Designing a nanobody against an Aeromonas diguanylate cyclase

The starting design is a 113-residue nanobody (VHH) that sits across helices and a strand near the C-terminal end of its target, a sensor domain-containing diguanylate cyclase from Aeromonas. All structures and binding effects here are computed, not measured.

Target sequence: MNPQGEVTWLWDRGRVVDRDADGKPLRIMGSHIDITQRKAYEQRLAERANSDALTGLLNRQGFGKAFAQQQHDGAGALLFIDLDDFKGINDQLGHACGDQVLQQMAEWLRLIMPGSALCGRYGGDEFVVHLSRGVSSHALAELADALIGRMQSYVPRPGCSQRVGLSIGIALWEGASLSFRQALEVADQAMYEAKARGKRAWHLLRV

Starting design: DVQLQASGGGSVQAGGSLRLSCVASQNILIFLIMGWYRQVPGSQRERVALILRTSTIYAGSVEGRFTISRDNAKNSIYLQMNNLKPEDSAVYYCRAERSSDYWGQGTQVTVSS

Backbone model:
Amino acid sequence: MNPQGEVTWLWDRGRVVDRDADGKPLRIMGSHIDITQRKAYEQRLAERANSDALTGLLNRQGFGKAFAQQQHDGAGALLFIDLDDFKGINDQLGHACGDQVLQQMAEWLRLIMPGSALCGRYGGDEFVVHLSRGVSSHALAELADALIGRMQSYVPRPGCSQRVGLSIGIALWEGASLSFRQALEVADQAMYEAKARGKRAWHLLRV
Amino acid sequence: DVQLQASGGGSVQAGGSLRLSCVASQNILIFLIMGWYRQVPGSQRERVALILRTSTIYAGSVEGRFTISRDNAKNSIYLQMNNLKPEDSAVYYCRAERSSDYWGQGTQVTVSS
């Protein structure tokens, strides 16, 4: 809605300088270029502050900000995802391989999750996903199963017998909204149950 | 199966206090979540307070006034409700969940202005 704010500022700067035969500003291009470069720089700084450099997903800080901005109707879901035995991958296959696993996880999140989902890397081997629209428990189970299945079939390095699993905790809430901290506490409790059941699994808690 | 018995409701003046109790028929350590919800006729049930393994969650409207707690020896959770307001009037239900969702029968809280 507010490209007018950016256009108005550039317009004001151009009107002060020059006009063509039709009365339209000629110097708008100069001021427009300057504003564009500054806006691009400011955007890159914000992206670095809110994004994970390895995966391109939101980092912990960026995810929390985006989550707070999306909480309007009270219903939602949060997936808290942990890579089972990720330290073993790093220790046995090296950190470059571990980084590739993290990047692959991010690619699957982008592929599998709805376009409206917020996806972030919360920690070293932890990911978070927020769905702000009413999504059924059945749909959440299908999403979780898809992620688990892809990681179970993934071979971190050719000829390697090592596998990475996923444990997923899902918080599903209706009615009054949850803060990110509250949603994460519920999803973490659900993840605890998934791990207690043998990992490579998901558990959903409805609140 | 699991049965939950809620009690402790009643009528109080605004600014007063009540303590709700919920006694489970089984060891409450088996549950992932226990908590309190409330419902006014014609409205949906609303989350009031939850107790998890290591943390608690409160609705914004009750934070600072209500405290959820648990007594494992008595298989009970409690809701201490202080500085009650007329808008806190509702039927309060306790809930427990692990693989199945269990609800108590409810206890009425009425706060007069």

In the binder's CDR1 loop, Leu32 and Ile33 cover target Leu205. CDR2 lies along the target helix from Gln182 to Tyr192, while CDR3 reaches target Glu193 and Arg206. The binder's framework contributes Arg47, which hydrogen-bonds to the backbone of target Ala176 and rests against Leu178 and Val207. Each variant is made by editing the best binder so far, the incumbent, and is compared with it.

1. R53D, Y58F and R95G come together. The backbones of Arg53 and Tyr58 hydrogen-bond to target Gln189 and Gln182 respectively, Arg53 leans on target Tyr192, and Arg95 bonds to the backbone of target Arg206. The variant is predicted to bind far more weakly. It has no reliable placement on the target, and no single edit can be blamed.

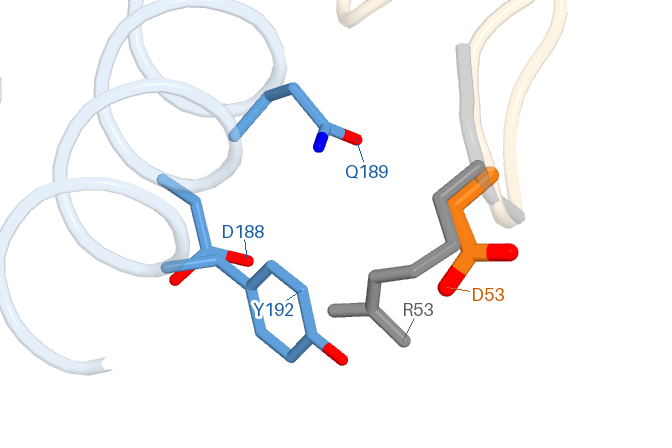
R53D overlaid on the incumbent's pose, with the old side chain gray, the new one orange, and target Asp188, Gln189 and Tyr192 blue. These views use one predicted model apiece and draw its polar contacts as dashes; the text follows the consensus of the predictions, so the two can differ.

2. Y58W enlarges a CDR2 residue whose backbone bonds to target Gln182. This variant is predicted to bind more weakly, and its pose is uncertain. Tryptophan could make the same backbone bond, so that contact does not explain the loss.

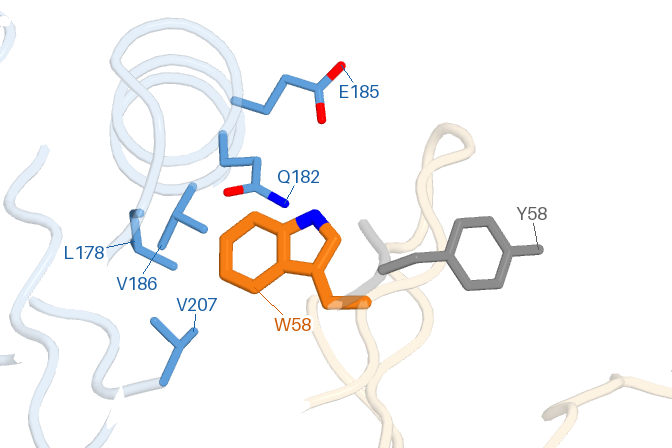
Y58W with target Leu178, Gln182 and Glu185.

3. L32F, I33W and R95Y introduce three aromatic rings. Leu32 touches target Glu193, His203 and Leu205, Ile33 shares Leu205, and Arg95 holds the backbone of target Arg206. Predicted binding is much weaker, with no dependable pose. Crowding near the target strand is one possible cause.

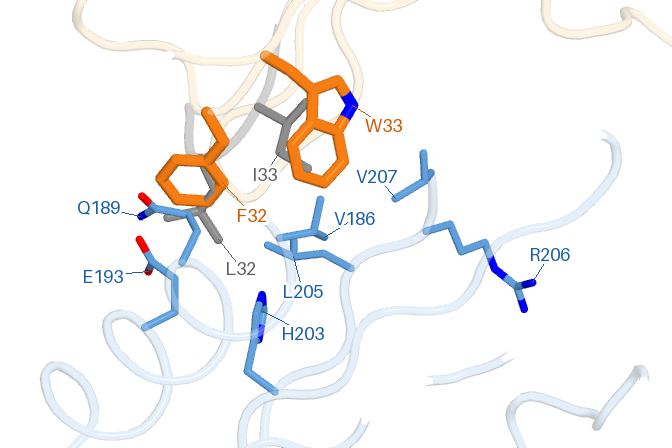
L32F and I33W with target Glu193, His203 and Leu205.

4. L32E, I33R and R95P put charges on the two residues covering target Leu205, and proline in place of the arginine bonded to target Arg206. The result is predicted to bind far more weakly. No clear binding mode emerges. Burying charge and losing the arginine's bond could both contribute.

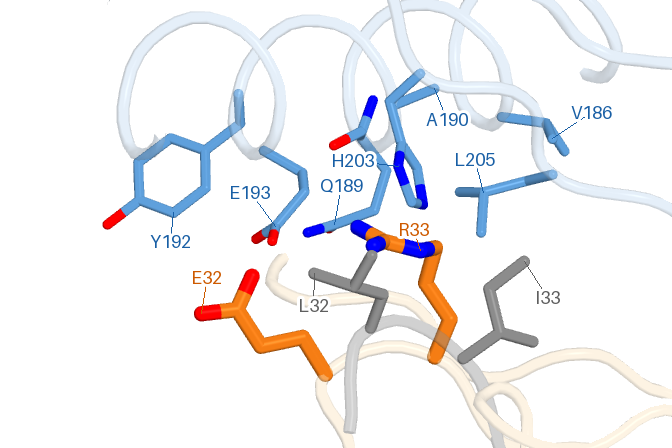
L32E and I33R overlaid on the incumbent's pose, with target Gln189, Glu193 and Leu205.

5. R95Y alone replaces the arginine that bonds to the backbone of target Arg206. The variant is expected to bind much more weakly and cannot be placed with confidence. Tyrosine probably cannot reproduce the reach and geometry with which arginine donates a hydrogen bond.

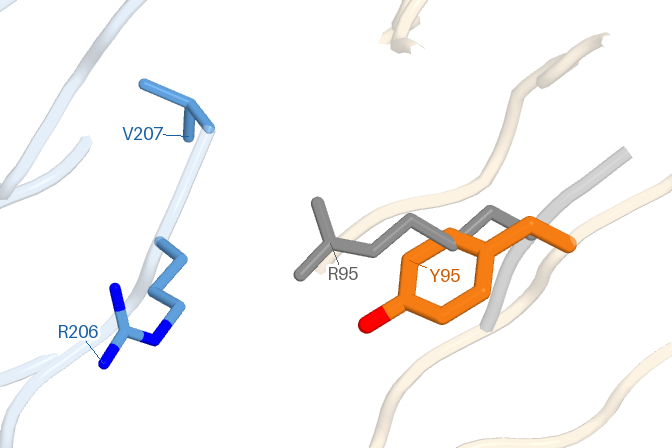
R95Y with target Arg206 and Val207.

6. L32F alone enlarges the leucine lying against target Glu193, His203 and Leu205. It is predicted to bind far more weakly, without a settled pose. The likely lesson is that this spot has too little room for a rigid ring.

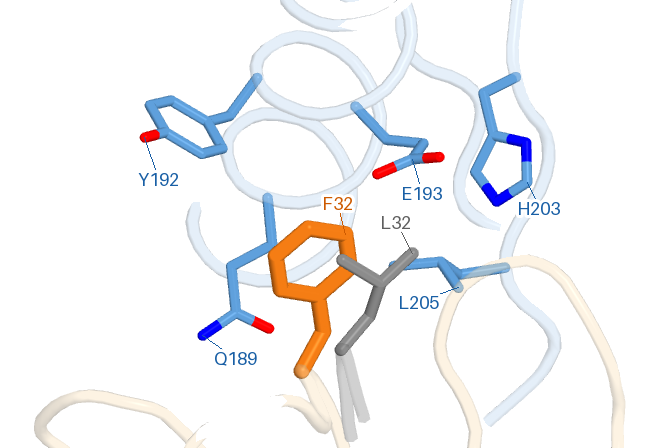
L32F with target Glu193, His203 and Leu205.

7. E97Q neutralizes a CDR3 glutamate that only grazes target Leu204, Leu205 and Arg206. The variant is predicted to bind far more tightly and becomes the incumbent. Gln97 rests on target Leu205 and hydrogen-bonds to the backbone of Arg206. Its amide can donate to a backbone carbonyl, which a carboxylate cannot, and this probably explains the gain. Elsewhere, binder Arg98 settles against target Glu193, while the Ile33 packing and Tyr58 bond lapse.

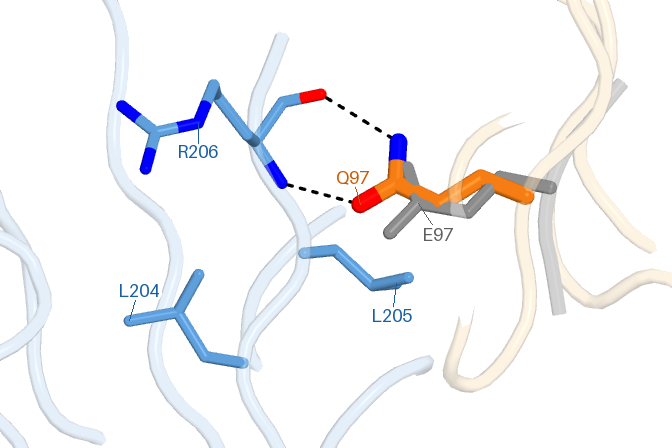
E97Q with target Leu204, Leu205 and Arg206.

8. I57R puts a positive charge where isoleucine rests on target Gln182. Modelled binding is far weaker. Arg57 keeps that contact and forms a salt bridge with target Glu185, but it also approaches target Arg181, and binder Leu32 loses touch with target His203. Repulsion between the arginines may outweigh the new bridge.

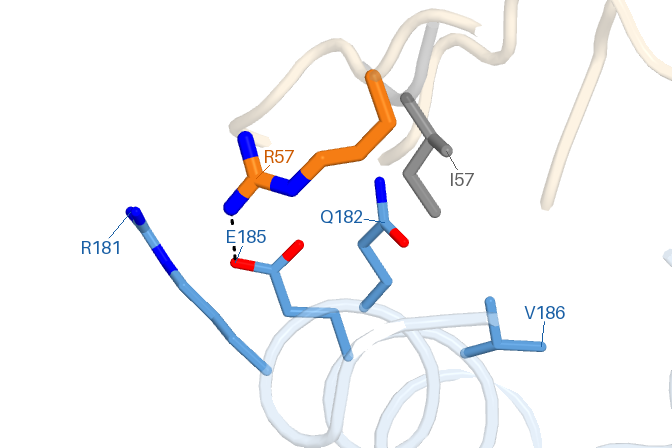
I57R with target Arg181, Gln182 and Glu185.

9. L50W, R53L and I57L all alter CDR2. Leu50 contacts target Val207, Arg53 engages target Gln189 and Tyr192, and Ile57 meets target Gln182. The variant is predicted to bind much more weakly. With no trustworthy pose and none of these edits tried alone, the cause stays open.

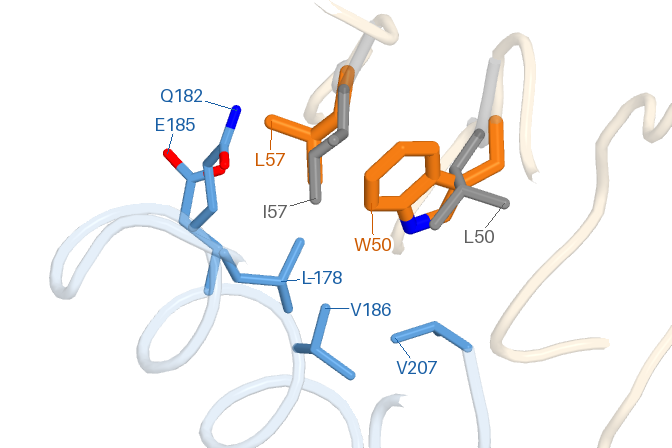
L50W and I57L overlaid on the incumbent's pose, with target Gln182, Val186 and Val207.

10. L32S, Q97E and D101E are combined. Leu32 touches target Gln189, Glu193, His203 and Leu205, Gln97 holds the target strand, and Asp101 has no lasting contact. The combination is predicted to bind far more weakly, and its placement is unresolved. Restoring glutamate at 97 is the natural suspect, given variant 7, though it is not isolated here.

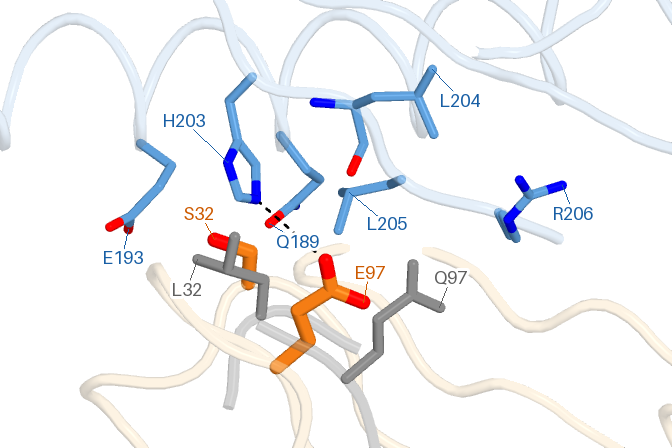
L32S and Q97E with target Glu193, Leu205 and Arg206.

11. S99D adds a negative charge where serine just brushes target His203. The variant is predicted to bind about as tightly as the incumbent, which stays. Asp99 forms a salt bridge with target Arg197, but binder Arg98 now lies near that same arginine and no longer nestles against target Glu193. These effects may cancel.

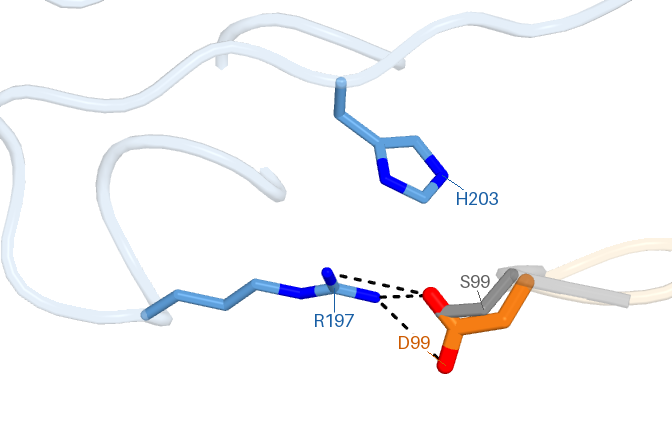
S99D with target Arg197 and His203.

12. I33L moves the branch point of a side chain in only faint contact with target Leu205 and Val207. The variant is predicted to bind more tightly, so I33L joins E97Q in the incumbent. Leu33 merely skims target Arg206 and Val207, and binder Arg98 loses its packing against target Glu193, so the contacts do not explain the gain.

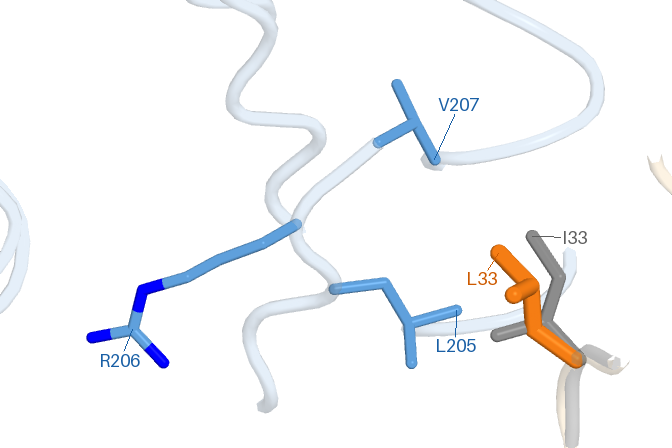
I33L with target Leu205, Arg206 and Val207.

13. L32S, S99D and D101E are combined. Leu32 lies against target Gln189, Glu193, His203 and Leu205, Ser99 hardly reaches His203, and Asp101 has no steady partner on the target. The variant is predicted to bind more tightly, and all three edits are carried forward. Ser32 hydrogen-bonds to target Glu193 and still touches Leu205, Asp99 pairs with target Arg197, and Glu101 makes no lasting contact. Gln97 adds a bond to the backbone of target Leu204, the Tyr58 bond returns, and Arg98 loses its salt bridge to target Glu193. No edit earns sole credit, but L32S and D101E are evidently tolerated here, which strengthens the case against Q97E in variant 10.

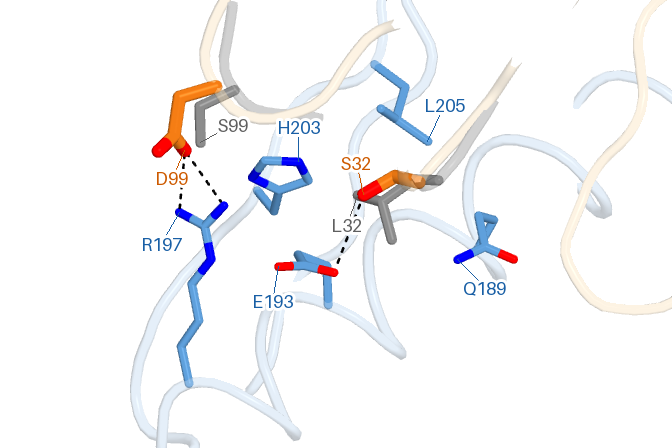
L32S and S99D with target Glu193, Arg197 and Leu205.

14. D99Y replaces the aspartate paired with target Arg197. Predicted binding is about the same, and the incumbent keeps Asp99. Tyr99 lies against target Arg197 and His203, while binder Arg98 regains its salt bridge with target Glu193. Together these plausibly make up for the lost charge pair.

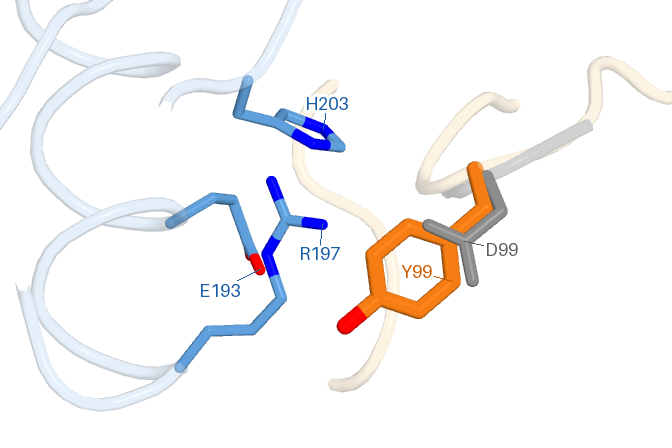
D99Y with target Glu193, Arg197 and His203.

15. L33T, Y58T and R95E span all three CDRs. Leu33 by now rests on target Leu205, Tyr58 bonds to target Gln182, and Arg95 bonds to the backbone of target Arg206. The variant is predicted to bind far more weakly and finds no convincing pose. Losing Arg95 may be enough, as variant 5 suggests, but the threonines could also contribute.

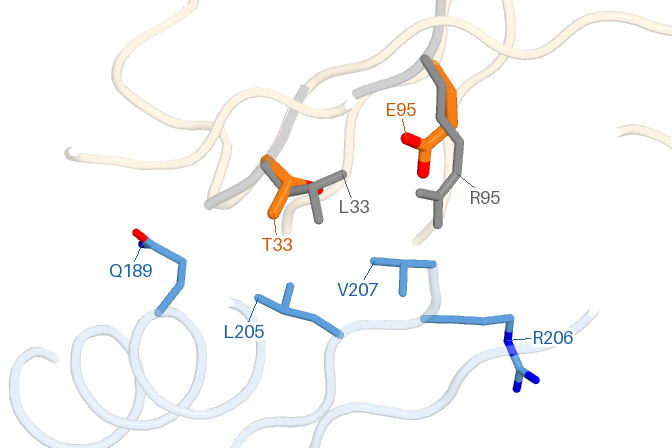
L33T and R95E with target Leu205, Arg206 and Val207.

The best design is variant 13, carrying L32S, I33L, E97Q, S99D and D101E. It is predicted to bind far more tightly than the start, and its interface is modelled with confidence.

Final design: DVQLQASGGGSVQAGGSLRLSCVASQNILIFSLMGWYRQVPGSQRERVALILRTSTIYAGSVEGRFTISRDNAKNSIYLQMNNLKPEDSAVYYCRAQRDSEYWGQGTQVTVSS

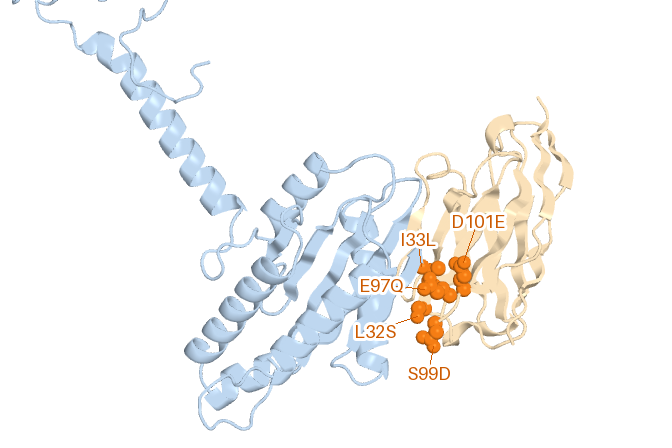
The final complex, with the target pale blue, the binder pale orange, and side chains that differ from the start as orange spheres.

The predictions favor a binder that hydrogen-bonds to the target backbone at Leu204 and Arg206, using Gln97 and Arg95 as donors. Over target Leu205, they favor leucine at binder position 33 and a compact residue at 32, where serine can also bond to target Glu193. Position 99 is permissive, with serine, aspartate and tyrosine faring similarly where compared.

The favored design also keeps binder Arg47 against the target loop, Arg53 and Tyr58 along the helix, and aliphatic Leu50, Leu52 and Ile57 against target Val207, Val186 and Gln182 respectively, although Arg47 and Leu52 are never varied. The predictions argue against glutamate at 97, replacing Arg95, phenylalanine at 32, tryptophan at 58, and arginine at 57 beside target Arg181.